# A helical minibinder on an arginine-rich sheet

The surface covered by our binder was a set of strands on the alanine, arginine and proline rich protein from Mycobacteriaceae, where arginines lay alongside hydrophobic side chains. The 78-residue minibinder placed two helices across it. All structures and binding effects here were computed and would need experimental confirmation.

Target sequence: MAFADAALRRVLEVIDRRRPVTQLRPLITPALTDTVLGLSRVPQSAAARLRRVRLRMVDGDDGPAAEVFGTYTRGPRVRAIAARITQEGERWRIVALEIG

Starting binder: NKKKKKKKKKKKLKEQAKALFIFLRGLFFMLEDLYEKIVKGKISEEEAKREEKEIMDMLKDFKIIISDFLKELKKFLQ

The predicted pose of the binder on its target:
Amino acid sequence: MAFADAALRRVLEVIDRRRPVTQLRPLITPALTDTVLGLSRVPQSAAARLRRVRLRMVDGDDGPAAEVFGTYTRGPRVRAIAARITQEGERWRIVALEIG
Amino acid sequence: NKKKKKKKKKKKLKEQAKALFIFLRGLFFMLEDLYEKIVKGKISEEEAKREEKEIMDMLKDFKIIISDFLKELKKFLQ
Repeated sequence: MAFADAALRRVLEVIDRRRPVTQLRPLITPALTDTVLGLSRVPQSAAARLRRVRLRMVDGDDGPAAEVFGTYTRGPRVRAIAARITQEGERWRIVALEIG
Repeated sequence: NKKKKKKKKKKKLKEQAKALFIFLRGLFFMLEDLYEKIVKGKISEEEAKREEKEIMDMLKDFKIIISDFLKELKKFLQ
């Protein structure tokens, strides 16, 4: 749980240009880094705030994995956010990301 | 530019729907997990009340999200 919350916060902060992408890069795949940088090119109306995050463990092809689901706010709007994380050794990494 | 703007809006709605589906699936899991824990006696009354509150709070969020989503989707009927 601690990794999922921290990693999703960093994703939202990078999209908002409030955090350098270098602090996110070790937590996600290279393809997702490009996706997040693409989203950051669009100015945001308000800062995103992670609201609720839960996870469930799922069967992974290459070891432990979890499906992460939750919500974040941007001003008065509430949006869904979801991810898949996998454990590689002792480290977790986001390998799929859906930001509503 | 109407066609380009409409295509961009469709793509944004598709991404919102994907995230919303995963969120809803997570809610079903939370309900199923709570049910199993209660019937198997694996959860205290206090813990069950906390989980119930979390599920209800997430349902409130879901209502807000789906209401906004359906409002945007209905614009394609025009």

Each mutant was made from the running best and compared with it. Changes always refer to binder residues.

## 1. E15->Q and I65->L

After E15->Q and I65->L, the binder was predicted to bind more loosely. Q15, on helix 1, removed a negative charge near the target's E98 but made little contact. On helix 2, L65 kept isoleucine's contacts with target V78, R79 and A80 and added T71. Binder A19 and D61 each lost a contact, perhaps offsetting those gains.

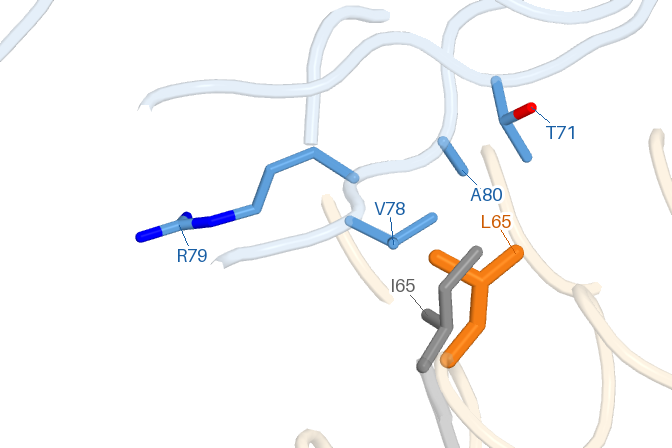
I65->L beside target T71, V78, R79 and A80, with the old side chain gray, the new one orange and target residues blue. The close-ups each come from a single predicted structure, whose polar contacts are dashed; only those that persist from model to model count as bonds in the text.

## 2. E54->D

For E54->D, the prediction was essentially unchanged affinity. The shorter acid on helix 2 moved its salt bridge from the target's R52 to R54, while binder E51 lost its own bridge to that arginine. We kept glutamate.

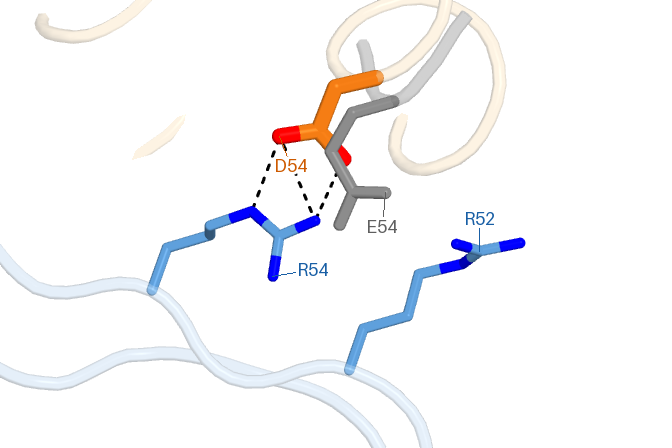
E54->D with target R52 and R54.

## 3. Q16->Y and D57->S

The interface after Q16->Y and D57->S was modelled as less stable. Y16 still lay against the target's G100 and added a hydrogen bond to R79. Neutral S57, however, gave up aspartate's salt bridge to target R52, a loss that may have outweighed the new bond.

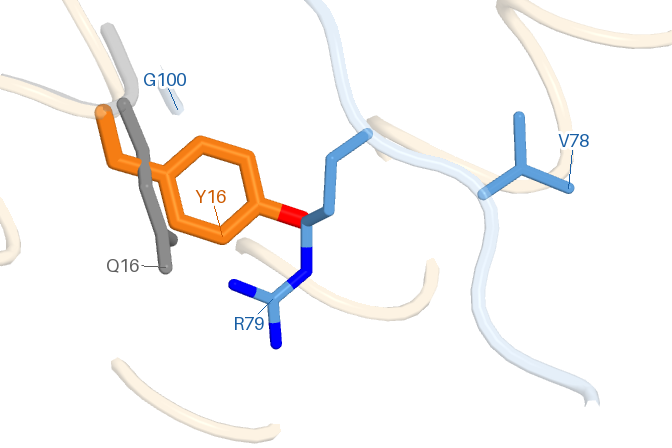
Q16->Y with target V78, R79 and G100.

## 4. F29->A

After F29->A, the binder was expected to bind much as before. Alanine still touched the target's R56, suggesting that the ring on helix 1 contributed little. The running best retained F29.

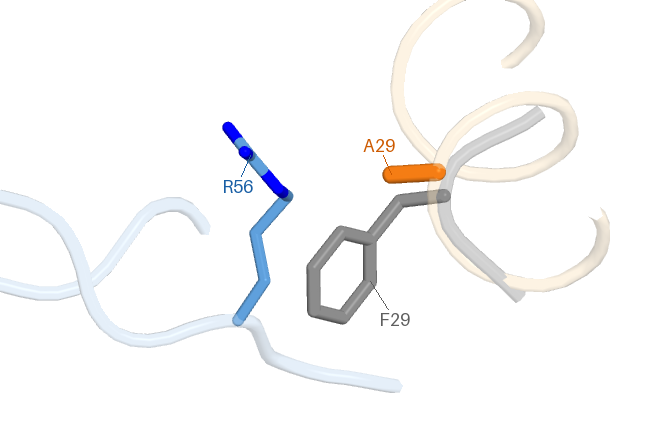
F29->A with target R56.

## 5. F23->Y

With F23->Y, the predicted outcome was a gain of affinity. On helix 1, phenylalanine had covered the target's F69, G70 and T71; tyrosine covered G70, T71 and A80. No hydrogen bond appeared for the hydroxyl, so the ring may simply have sat better over these small residues. This became the running best.

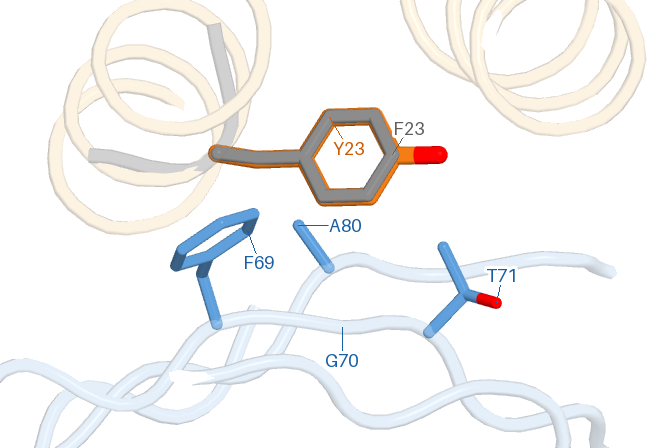
F23->Y with target F69, G70, T71 and A80.

## 6. M30->S and M58->F

The interface after M30->S and M58->F was computed to be more stable. Both methionines had rested on the target's R54 and F69. S30 left F69 but hydrogen-bonded to R54, while F58 kept both partners and reached R52 and V53. A flat ring can suit both aromatic neighbours and arginines, although neither change was tested alone. Both were carried forward.

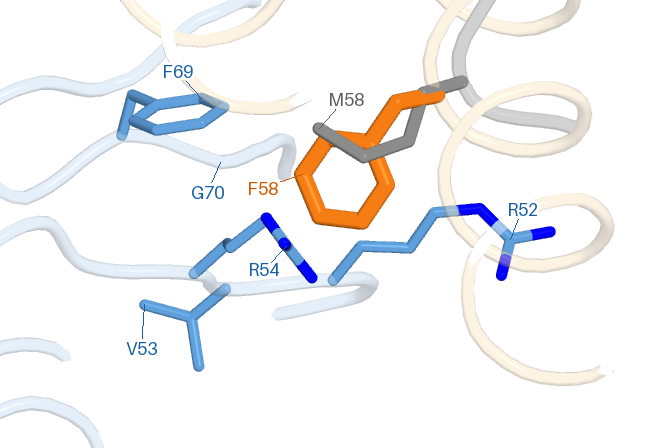
M58->F with target R52, V53, R54, F69 and G70.

## 7. K12->D and Q16->S

After K12->D and Q16->S, predicted binding was looser. Position 12 had no lasting target contact either way. Q16 had leaned on the target's R79 and G100, whereas the shorter serine only grazed R79. The pose shifted and binder A19 left target A80, so helix 1 may have lost some support.

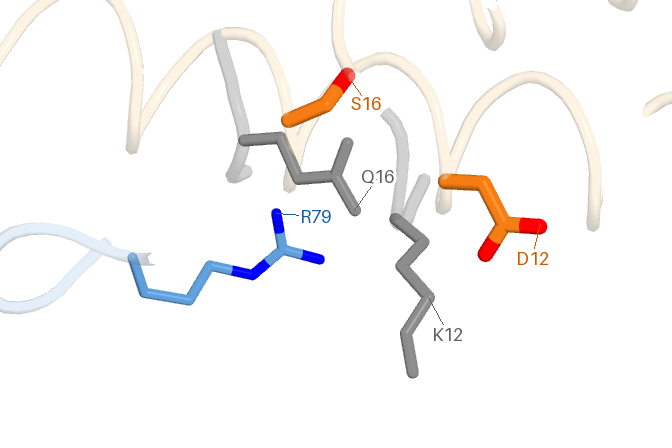
Q16->S and K12->D near target R79, with the old binder laid onto the new pose.

## 8. G26->I

For G26->I, the prediction was a large loss of affinity. This glycine on helix 1 had only brushed the target's F69. With isoleucine, no reliable binding pose emerged, leaving no contacts to explain the result.

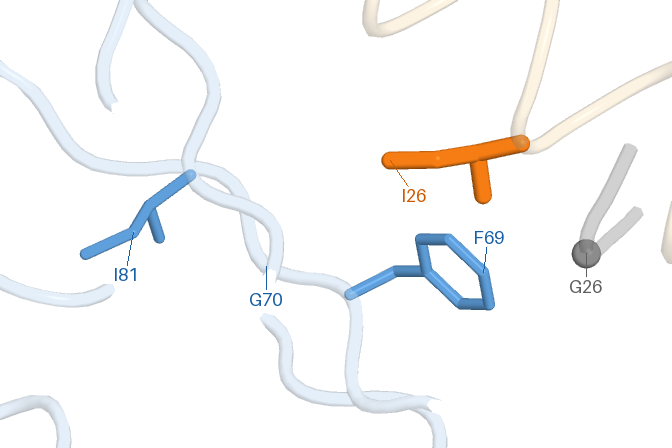
G26->I with target F69, G70 and I81.

## 9. L20->D and Y23->Q

The interface after L20->D and Y23->Q was modelled as far less stable. Position 20 scarcely reached the target's A80 either way. Y23 had by now spanned target F69, G70, T71 and A80; glutamine rested only on A80 and hydrogen-bonded to the G70 backbone. One bond may have been poor compensation for a ring, and the new charge may also have hurt.

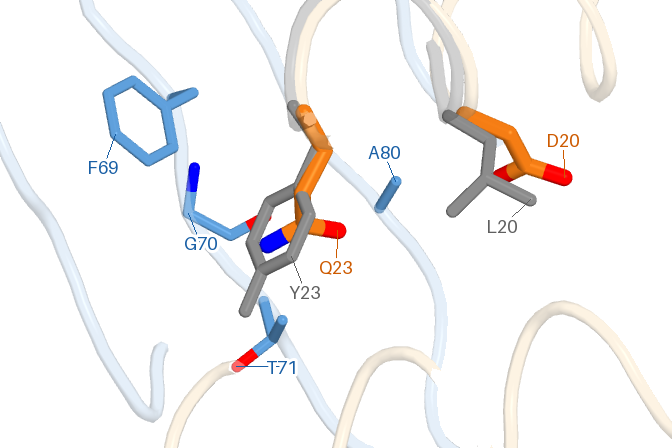
Y23->Q and L20->D with target F69, G70, T71 and A80.

## 10. Y23->I and I64->V

After Y23->I and I64->V, the binder was expected to bind more loosely. V64 still met the target's V78, but I23 kept only A80 of tyrosine's partners. Binder D57 also lost its bridge to target R52. Hydrophobicity without a broad ring seemed insufficient at position 23, though valine could have shared the blame.

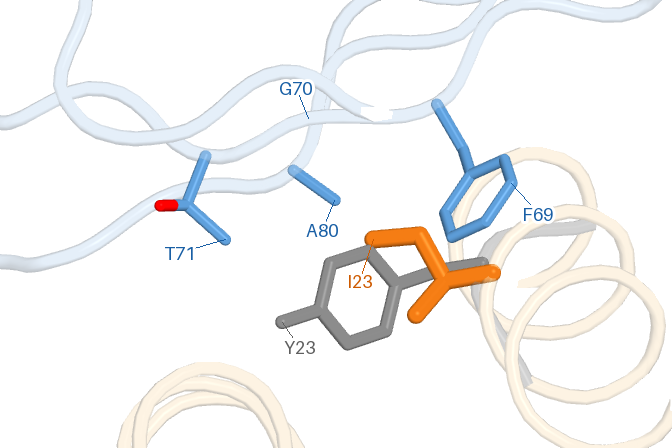
Y23->I with target F69, G70, T71 and A80.

## 11. E54->D

With E54->D on the newer running best, predicted affinity stayed about the same. Glutamate was now bridging the target's R54, and aspartate kept that bridge with less packing. Charge apparently mattered more than length here. E54 stayed.

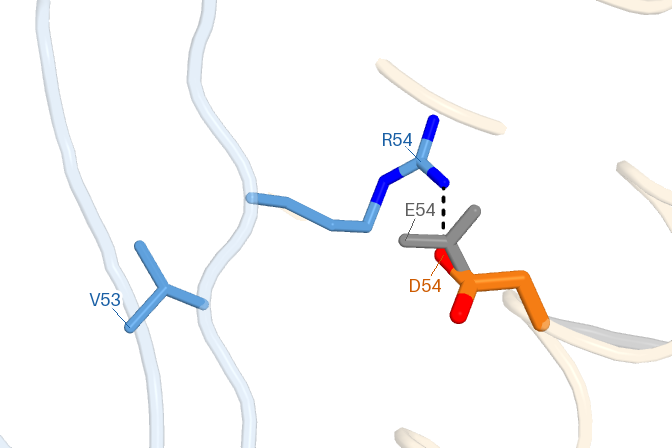
E54->D with target V53 and R54.

## 12. G26->I and I55->L

The interface after G26->I and I55->L was computed to be more stable. Where glycine had offered almost nothing, I26 nestled against the target's R56, E67 and F69. On helix 2, L55 reached target R54, which isoleucine had not steadily touched. Binder D33 gained a salt bridge to target R56, and binder D68 and E72 to target R77, while S30 lost its hold on target R54.

G26->I alone had fared far worse on the same background, so its effect seemed to depend on L55, perhaps through how the helices settled together. We carried both forward.

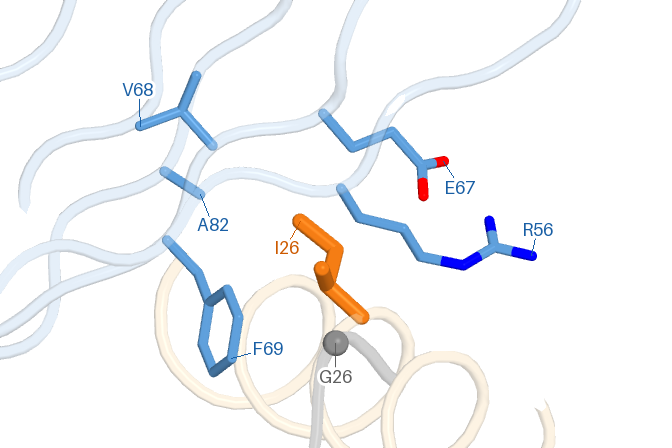
G26->I with target R56, E67, V68, F69 and A82.

## 13. L27->Q and F58->I

After L27->Q and F58->I, predicted binding was far looser, with no dependable pose. Both original residues had pressed on the target's F69, and F58 also on R52, V53 and R54. Making one polar and the other smaller plausibly undermined that hydrophobic cluster.

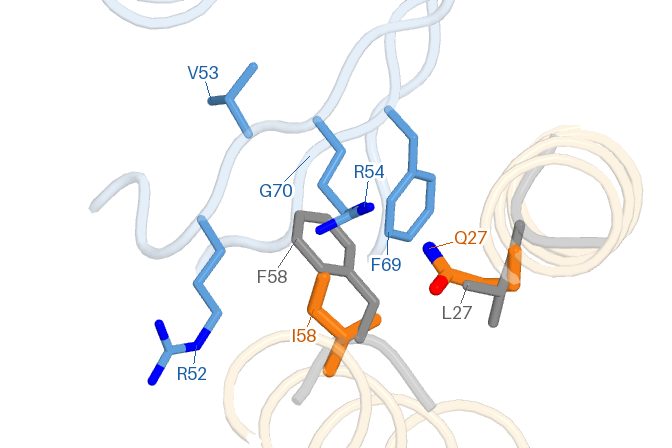
F58->I and L27->Q with target R52, V53, R54, F69 and G70.

## 14. F29->Y and D61->K

For F29->Y and D61->K, the prediction was a large loss of affinity, and the pose was uncertain. D61 had bridged the target's R51 and R52 and hydrogen-bonded to T71; lysine would bring a positive charge to those arginines. That reversal seemed the likelier cause, since position 29, beside target R56, had tolerated alanine.

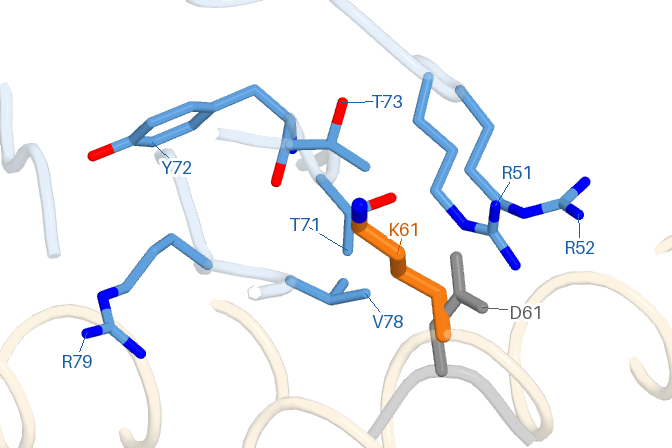
D61->K near target R51, R52, T71 and V78, with the mutant laid onto the earlier design's pose.

## 15. I65->M

The interface after I65->M was modelled as far less stable, without a trustworthy pose. Isoleucine had sat against the target's V78, R79 and A80. Methionine is also hydrophobic, but longer and more flexible. Since the mutant containing L65 had also fallen behind, this site may have preferred isoleucine's compact, beta-branched shape.

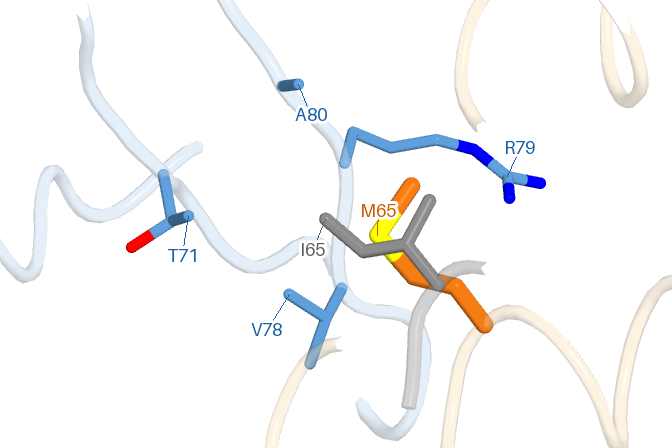
I65->M with target T71, V78, R79 and A80.

## 16. D68->Q

After D68->Q, the binder was predicted to bind tighter. On helix 2, aspartate had bridged the target's R77 and R79. Glutamine instead lay against R77 and hydrogen-bonded to the backbone of target P76 and V78. Binder E72 now bridged both arginines, so the design may have gained backbone anchoring while keeping charge pairing. This became the running best.

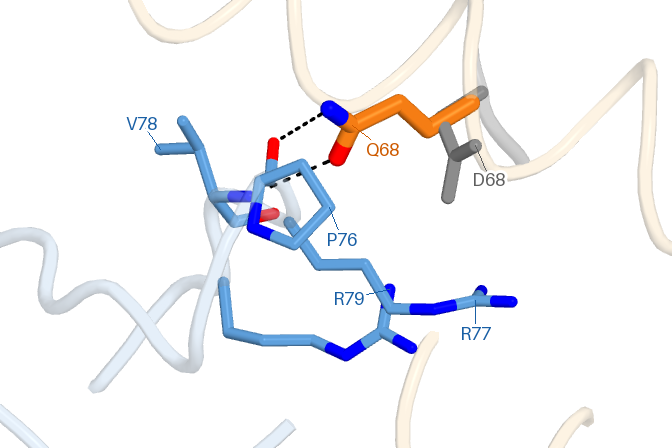
D68->Q with target P76, R77, V78 and R79.

## What this target wants

The best design combined F23->Y, G26->I, M30->S, I55->L, M58->F and D68->Q. Its modelled interface was confident, and its predicted binding far better than at the start.

Final binder: NKKKKKKKKKKKLKEQAKALFIYLRILFFSLEDLYEKIVKGKISEEEAKREEKELMDFLKDFKIIISQFLKELKKFLQ

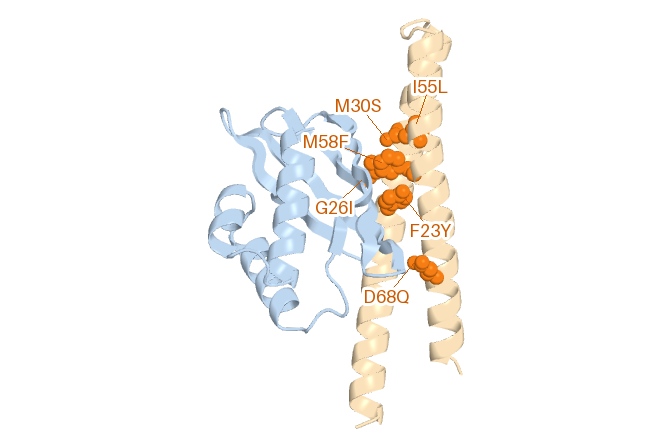
The whole final complex, with the target pale blue, the binder pale orange and side chains that differ from the start as orange spheres.

The predictions favored a hydrophobic cluster around the target's F69: tyrosine at binder position 23, phenylalanine at 58, leucine at 27, and isoleucine at 26 when accompanied by leucine at 55. Binder I65 suited the stretch from target V78 to A80.

Around that core, they favored acids facing the target's arginines, particularly binder D57 and D61 near R51 and R52, with further bridges from D33, E51, E54 and E72. Position 68 did better with a glutamine that reached the target's backbone. Position 54 accepted either acid, and 29 did not need its ring.

The changes to avoid, by these predictions, were methionine at 65 and isoleucine at 26 on its own. Paired changes also cautioned against removing the rings at 23 and 58, making 27 polar, neutralizing 57 or placing a positive charge at 61.